The starting design is a 79-residue, three-helix minibinder set against an Mce protein from Mycobacteriaceae.

Target sequence: MIVALLAVIGVEGWFVYQRHVVDTAAAEALDAAKEFTVTLANVDPERIDQTFTDVLDGSTGTFHDLYSQSSEQLREALIANEAAAHGTVIDAAVKSASKDRVEVMLFVDQSVRNNKLPQVQLDRSRIVLTMEKVDGRWLASDVEHP

Starting binder sequence: MKERKEFIKEELKELREEIKKEKKRQGDKEKEKLKAILDLIESLLEFVDSSDDDDDKIDALSFIFKMFLRILYKSIINN

Structure prediction before any mutation:
């Protein structure tokens, strides 16, 4: 009787702990995903080099490798055209979560501006960002359309 | 289940057609810039066509290029 009760308490405690680990991971990854998305969606012609460095530092896996290989021509074109964009996360939700991998759905508004006056042209998109915990940091490893 | 490769190609083709239509409305200077963007889109479509259908790398690459190509395009037409 007593041994069975202690086993139930132990099993229940283990489930509560696992739930807490995943909930914490989801909250941390959600914040990291928002920060990464703002970095990706904000383009300042005077800071494009730093933006590209920040995107690479906040990413891993497939996204990091492809971004680093393919972004050079885009970076140069953005600089040459003095392209600028302002992006904000309208809403975000955790789609799925585990202790070290979280999928986040984000709704992003992005507007383009130029050298003269802000001429806002609102563009809204939905993405699913995969966040993976690597060495204590949440990094973006993949992006897709829902 | 729809293949992600075909979805991405459709999105890129839609952007290409939008840019082609807007290019007709633009002056010679903007036409040259928009042609360069169209060339980049064609290169990306060829890359997507040459890749395996189940390659998740295509999704991430196409999103990155489409996002920046849209920023470039909008910057040119709103200047």
């Amino acid at each position: 009787m007593i041994v069975a009760l202690l086993a139930v308490i132990g099993v229940e405690g283990w489930f509560v702990y696992q739930r807490h680990v995943v909930d914490t991971a989801a909250a941390e990854a959600l914040d990291a995903a928002k920060e990464f998305t703002v970095t990706l969606a904000n383009v300042d012609p005077e800071r494009i080099d730093q933006t590209f460095t920040d995107v690479l530092d906040g990413s891993t896996g497939t996204f990091h490798d492809l971004y680093s290989q393919s972004s050079e021509q885009l970076r140069e074109a953005l600089i040459a055209n003095e392209a600028a964009a302002h992006g904000t996360v309208i809403d975000a939700a955790v789609k799925s979560a585990s202790k070290d991998r979280v999928e986040v759905m984000l709704f992003v508004d992005q507007s383009v501006r130029n050298n003269k006056l802000p001429q806002v042209q609102l563009d809204r998109s939905r993405i699913v960002l995969t966040m993976e915990k690597v060495d204590g940091r949440w990094l973006a490893s993949d992006v897709e359309h829902p | 289940m729809k293949e992600r490769k075909e979805f991405i190609k459709e999105e890129l083709k839609e952007l290409r057609e939008e840019i082609k239509k807007e290019k007709k409305r633009q002056g010679d200077k903007e036409k040259e810039k928009l042609k360069a963007i169209l060339d980049l889109i064609e290169s990306l479509l060829e890359f997507v066509d040459s890749s395996d259908d189940d390659d998740d790398k295509i999704d991430a690459l196409s999103f990155i290029f489409k996002m920046f190509l849209r920023i470039l395009y909008k910057s040119i037409i709103n200047n």

The binder's third helix makes most of the contact, laying Leu61, Ile64, Phe65, Met67, Phe68 and Leu72 along a largely hydrophobic surface that includes target Leu40, Phe63, Leu66, Tyr67, Leu74 and Leu78. At the margins, binder Arg4 forms a salt bridge with target Glu144, and binder Lys33 hydrogen-bonds to target Asn81.

All structures and binding changes here are computed, and none has been checked by experiment. Each round edits the template, meaning the best design so far.

## Round 1: p.Phe68Glu

Binder Phe68, in the middle of helix 3, rests against target Val43, Tyr67, Leu74 and Leu78. With glutamate in its place, predicted affinity falls, and the edit is dropped. No reliable bound structure emerges, probably because a charged carboxylate is costly to bury among nonpolar side chains.

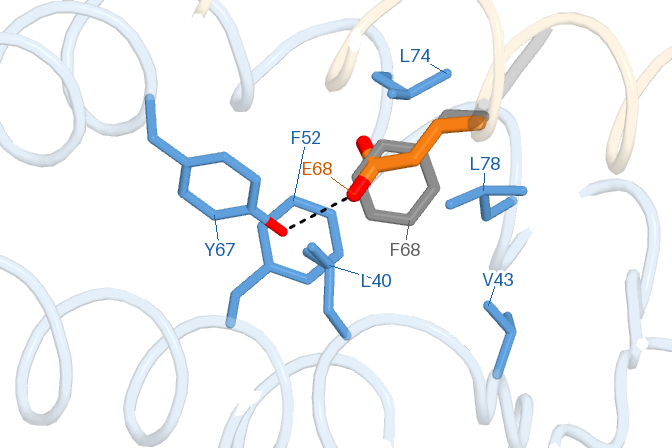
The p.Phe68Glu edit near target Val43, Tyr67, Leu74 and Leu78, with the old side chain gray, the new one orange and target residues blue. Only one of the repeated predictions is pictured each time, with dashes for its possible hydrogen bonds; the text goes by what most predictions agree on, which may be fewer bonds.

## Round 2: p.Leu72Ile

One turn along, binder Leu72 touches target Ala77 and Leu78. Isoleucine improves the modelled interface and enters the template. It keeps both neighbors and also reaches target Asn81, suggesting that its different branching fits this spot better. Far away, binder Arg4 gains a salt bridge to target Asp142, so a broader adjustment may contribute.

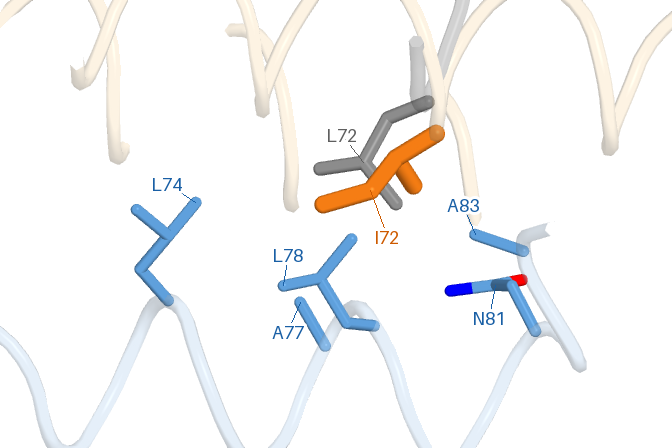
The p.Leu72Ile edit beside target Ala77, Leu78 and Asn81.

## Round 3: p.Ile64Phe and p.Lys74Val

On helix 3, Ile64 nestles among target Leu40, Phe63 and Val143, while binder Lys74 lies against target Val112. The edited design is expected to be a weaker binder and is discarded. Its placement on the target becomes uncertain. A phenyl ring may be too bulky at position 64, though either edit could be responsible.

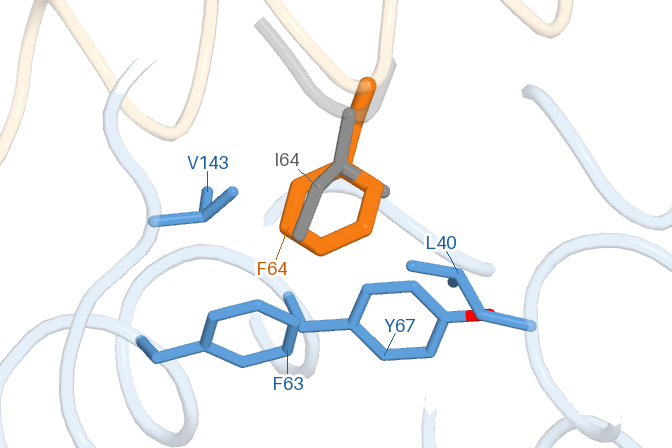
The p.Ile64Phe edit among target Leu40, Phe63, Tyr67 and Val143.

## Round 4: p.Phe47Val and p.Lys57Val

Binder Phe47, on helix 2, makes no lasting contact, and Lys57, in the loop before helix 3, meets target Thr62, Phe63 and Ser141. Predicted affinity is about the same with the two valines, so the template stands. Val47 stays off the interface, and Val57 exchanges target Ser141 for Leu66, possibly an even trade.

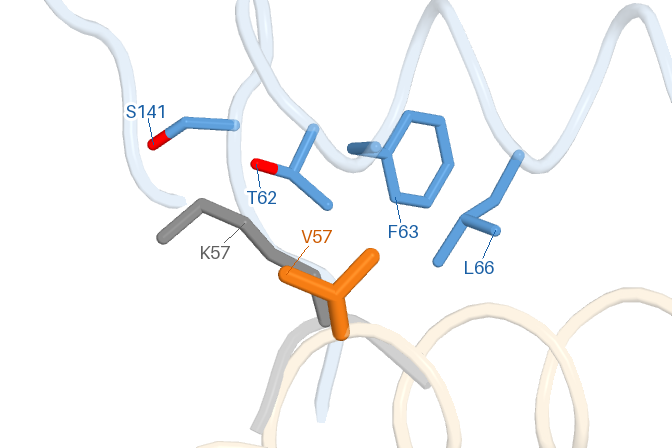
The p.Lys57Val edit with target Thr62, Phe63, Leu66 and Ser141.

## Round 5: p.Phe68Glu

This edit returns on the current template, where Phe68 contacts target Leu40, Val43, Leu74 and Leu78. Predicted affinity falls sharply, and phenylalanine stays. Again the binder cannot be placed reliably, which supports the idea that this greasy patch has little to offer a charge stripped of its water.

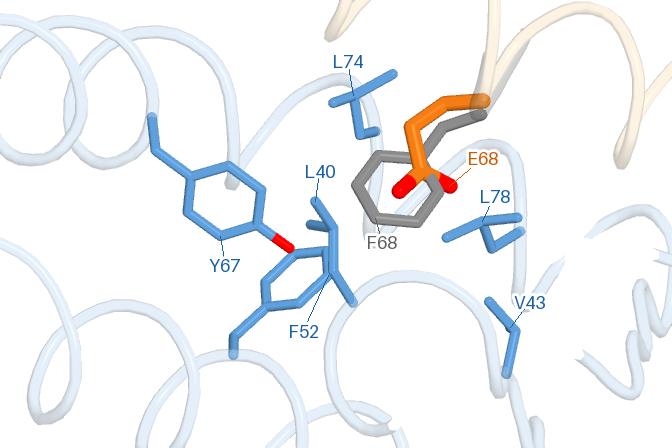
The p.Phe68Glu edit amid target Leu40, Val43, Leu74 and Leu78.

## Round 6: p.Ser75Thr and p.Asn79Asp

Late in helix 3, Ser75 sits against target Ala83, and the binder's terminal Asn79 grazes target Asn114, Asn115 and Lys116. The predicted effect is positive, and both edits are kept. Thr75 still meets target Ala83, while Asp79 brushes only target Asn115, so the contacts do not explain the gain. Threonine's extra methyl could help, as could a negative charge near target Lys116.

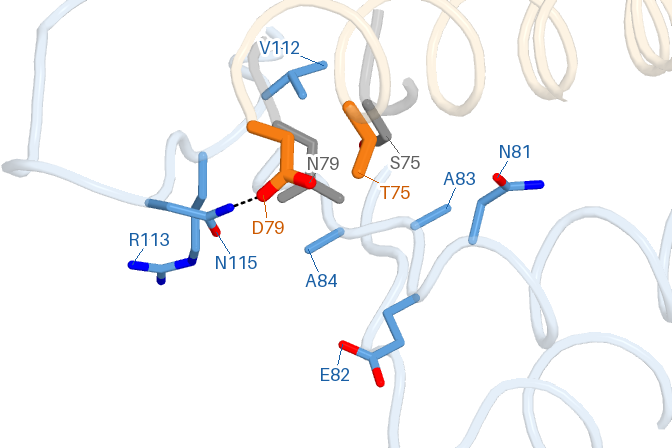
The p.Ser75Thr and p.Asn79Asp edits near target Ala83 and Asn115.

## Round 7: p.Met67Arg

Binder Met67 reaches from helix 3 to target Leu40. The modelled interface deteriorates badly with arginine, and the template is unchanged. There is no dependable complex to inspect. Both side chains are long and flexible, so the likely problem is bringing a charge against a hydrophobic partner.

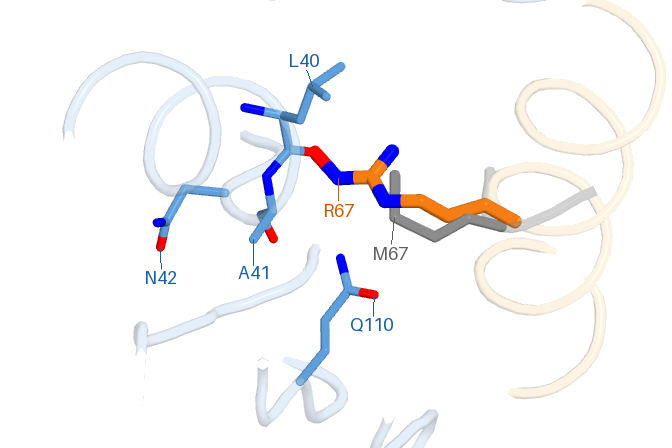
The p.Met67Arg edit beside target Leu40 and Gln110.

## Round 8: p.Leu61Val

Early in helix 3, Leu61 leans on target Leu66 and Tyr67. Predicted affinity rises with valine, which is carried forward. Val61 retains both partners and adds target Phe63. The shorter side chain may let this end of the helix settle more snugly.

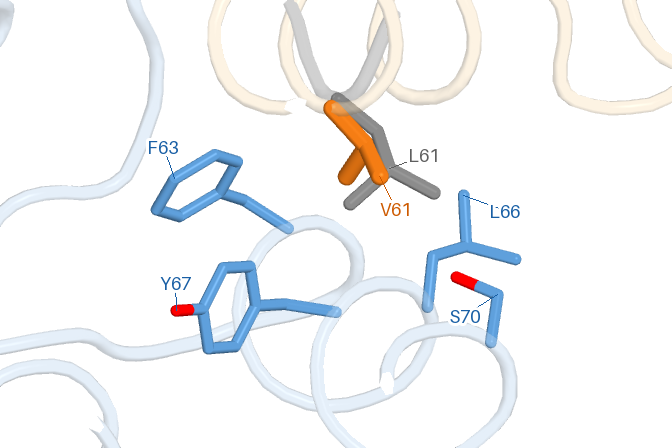
The p.Leu61Val edit against target Phe63, Leu66 and Tyr67.

## Round 9: p.Lys33Arg and p.Phe47Lys

Both positions are on helix 2, where Lys33 now only skims target Asn81 and Phe47 has no regular partner. The result is expected to be a stronger binder and becomes the template. Arg33 hydrogen-bonds to target Asn81, and Lys47 just reaches target Ser70. Arginine's longer reach may help, or lysine may suit the rim better than phenylalanine, but the two effects cannot be separated.

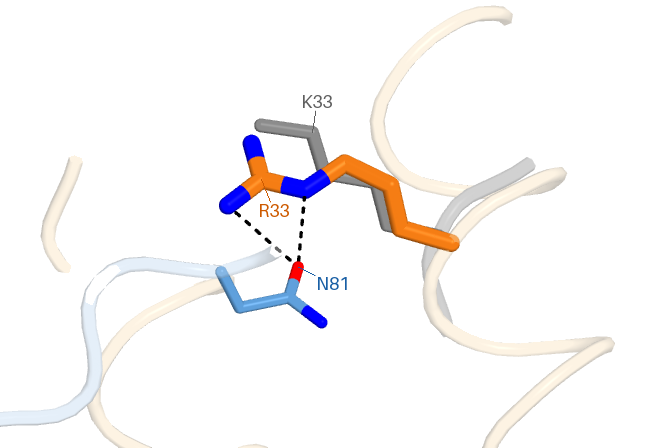
The p.Lys33Arg edit next to target Asn81.

## Round 10: p.Arg4Tyr and p.Lys57Glu

Arg4, on helix 1, forms salt bridges with target Asp142 and Glu144. Binder Lys57 also pairs with that aspartate while touching target Thr62 and Phe63. Predicted affinity decreases, and neither edit is kept. Tyr4 contacts target Glu144 and hydrogen-bonds to the backbone of target His145, and Glu57 stays against target Thr62 and Phe63. The salt bridges are gone, however, suggesting that this acidic edge prefers positive partners.

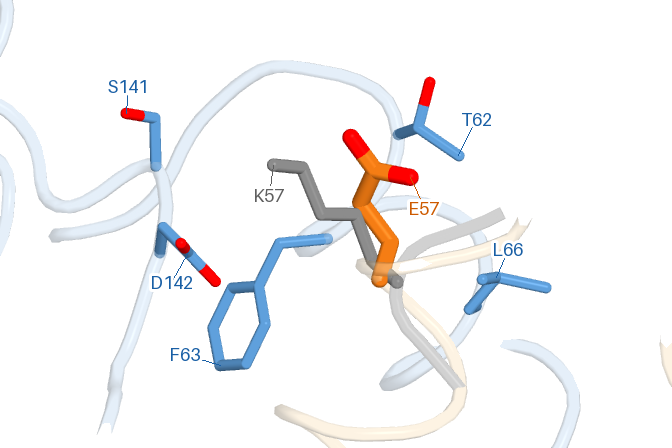
The p.Lys57Glu edit near target Thr62, Phe63 and Asp142.

## Round 11: p.Phe7Ile and p.Ile41Ala

Phe7, on helix 1, lies against target His145, while Ile41, on helix 2, has no consistent contact with the target. The predicted effect is negative, so the pair is set aside. Ile7 only grazes the histidine, although binder Glu11 gains a hydrogen bond to it. Losing the ring contact may matter, and alanine could also loosen the binder's own packing.

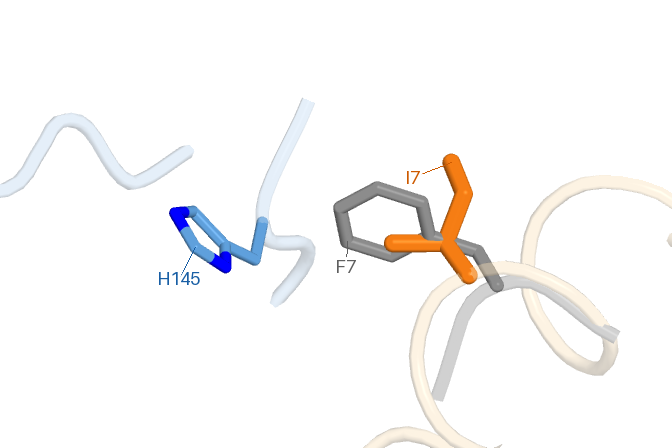
The p.Phe7Ile edit beside target His145.

## Round 12: p.Ser43Lys

Binder Ser43, on helix 2, has no stable partner across the interface. Lysine leaves predicted affinity essentially level and is not adopted. It does form a hydrogen bond to target Gln73, but such a bond may barely repay the cost of displacing water and restraining a flexible side chain.

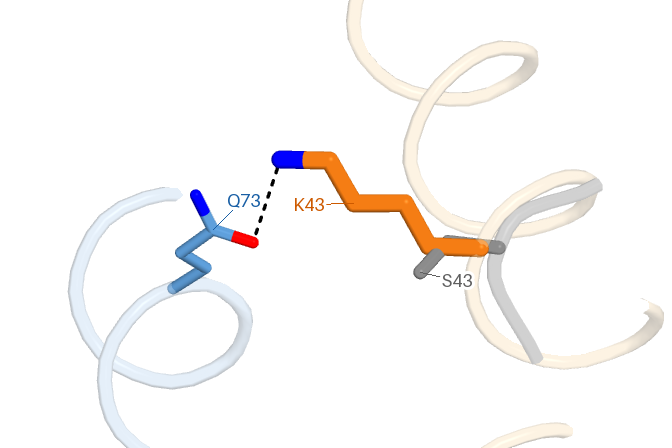
The p.Ser43Lys edit with target Gln73.

## Round 13: p.Ile71Val

Ile71, on helix 3, contacts target Ala85 and Gln110. The modelled interface is about as good with valine, and the template keeps isoleucine. Val71 meets target Val43, Ala83 and Ala85. Nearby, binder Thr75 gains a hydrogen bond and binder Asn78 loses one, so gains and losses plausibly cancel.

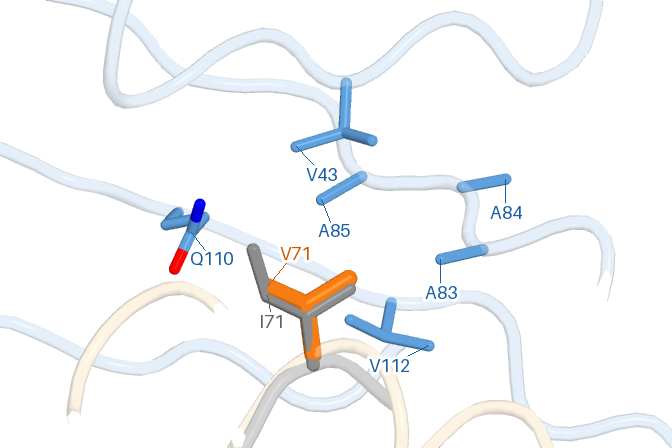
The p.Ile71Val edit among target Val43, Ala83, Ala85 and Gln110.

## Round 14: p.Arg33Leu and p.Leu69Trp

Binder Arg33 hydrogen-bonds to target Asn81, and Leu69, on helix 3, touches target Leu74. Predicted affinity falls, and both edits are dropped. The binder shifts on the target: Leu33 lies against target Ala77, Leu78 and Asn81, Trp69 finds no steady partner, and binder Arg4 loses its salt bridge to target Asp142. The bulky tryptophan, the newly hydrophobic position 33 or both may cause the move.

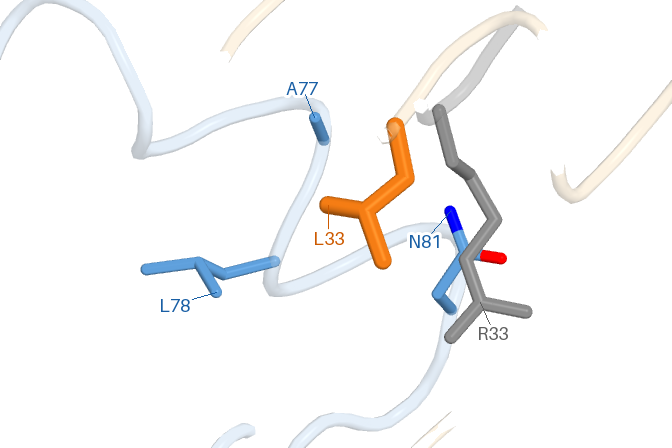
The p.Arg33Leu edit near target Ala77, Leu78 and Asn81, with the old binder overlaid on the new pose.

## Round 15: p.Ile64Leu and p.Met67Ser

Binder Ile64 fits against target Leu40, Phe63 and Val143, and binder Met67 spans target Leu40 and Gln110. This variant is expected to be a much weaker binder and goes no further. No trustworthy binding arrangement is found. Serine probably leaves target Leu40 poorly covered, and leucine's different shape may add to the trouble.

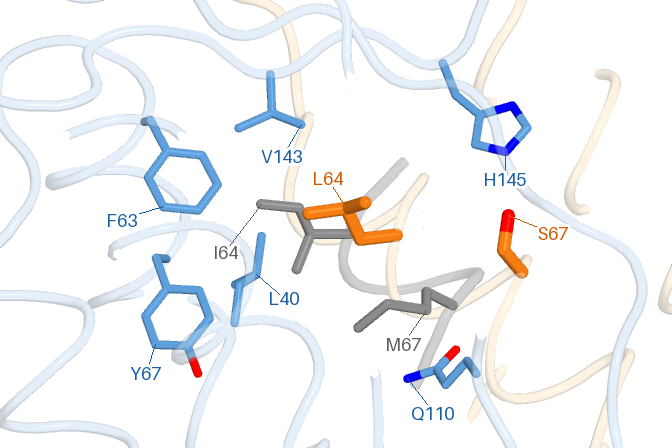
The p.Ile64Leu and p.Met67Ser edits with target Leu40, Phe63, Gln110 and Val143.

## Round 16: p.Asp56Tyr and p.Ile76Met

Asp56, in the binder's loop, lightly brushes target Thr62 and Leu66, while Ile76, on helix 3, rests on target Asn81. The predicted effect is strongly negative, leaving the template as it was. Tyr56 makes the same faint contacts, Met76 only skims the asparagine, and binder Ile58 loses touch with target Leu66. These modest changes do not account for so large a drop.

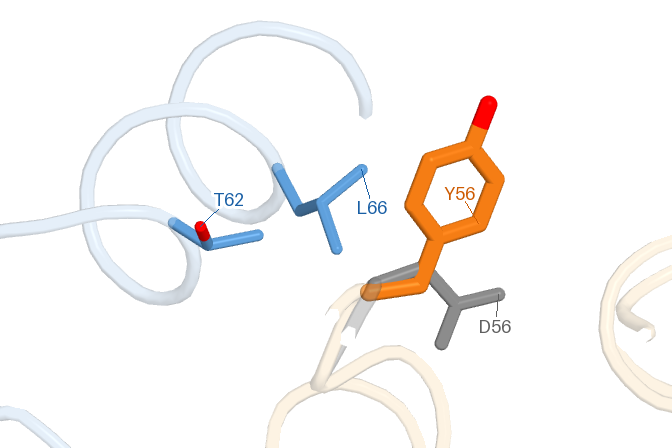
The p.Asp56Tyr edit beside target Thr62 and Leu66.

## Round 17: p.Arg33Leu and p.Val61Ala

Binder Arg33 holds its hydrogen bond to target Asn81, and binder Val61 sits among target Phe63, Leu66 and Tyr67. Predicted affinity decreases steeply, and the edits are discarded. The binder has no well-defined placement. Alanine may be too small to fill the space at position 61, and leucine's side chain cannot make the hydrogen bond, but neither edit is tested alone.

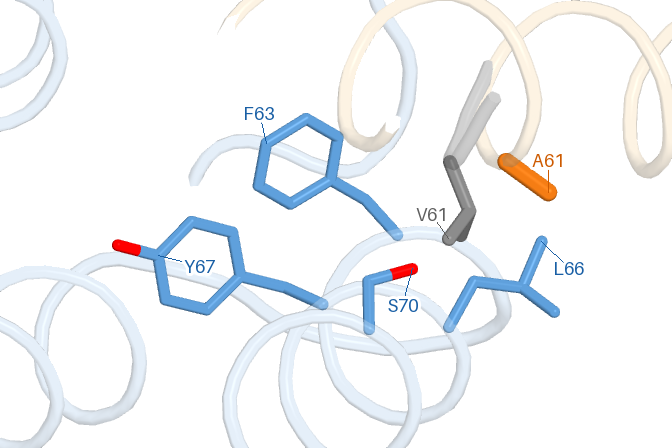
The p.Val61Ala edit against target Phe63, Leu66 and Tyr67.

## The final design

The best design is the template from round 9, carrying p.Lys33Arg, p.Phe47Lys, p.Leu61Val, p.Leu72Ile, p.Ser75Thr and p.Asn79Asp. Its predicted affinity is far higher than that of the starting design, and its interface is modelled with confidence.

Final binder sequence: MKERKEFIKEELKELREEIKKEKKRQGDKEKERLKAILDLIESLLEKVDSSDDDDDKIDAVSFIFKMFLRIIYKTIIND

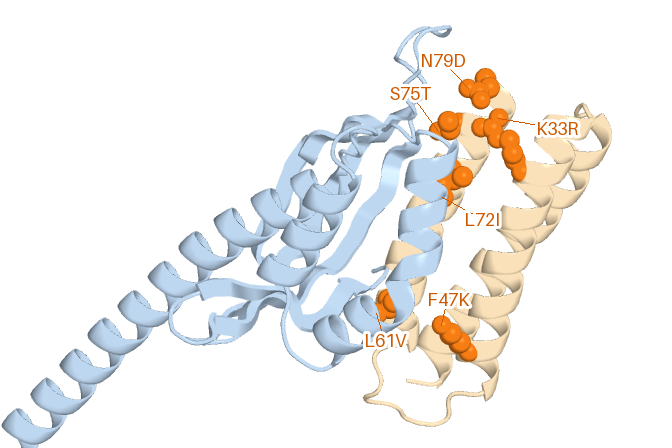
The final complex, with the target pale blue, the binder pale orange and side chains that differ from the start as orange spheres.

## What this target wants

The predictions favor a closely fitted hydrophobic face on binder helix 3. At its center, Phe68 covers target Leu40, Val43, Leu74 and Leu78, with binder Ile64 and Met67 alongside. Beta-branched side chains do well on either side: valine at position 61 against target Phe63, Leu66 and Tyr67, and isoleucine at position 72 against target Ala77, Leu78 and Asn81. Binder position 71 accepts isoleucine or valine.

Around that face, the evidence comes mostly from paired edits and is less certain. It favors positive residues at binder positions 4 and 57 near target Asp142 and Glu144, an arginine at position 33 to hydrogen-bond with target Asn81, and binder Thr75 together with Asp79. It also supports retaining binder Phe7, Asp56, Leu69 and Ile76.

The clearest thing to avoid is a charge in the hydrophobic center, as with arginine at position 67 or glutamate at 68. Designs that enlarge binder position 64 or 69, or shrink 61 to alanine or 67 to serine, also fare poorly in the predictions, though each carries a second edit. An extra hydrogen bond at the rim is not necessarily enough to raise predicted affinity.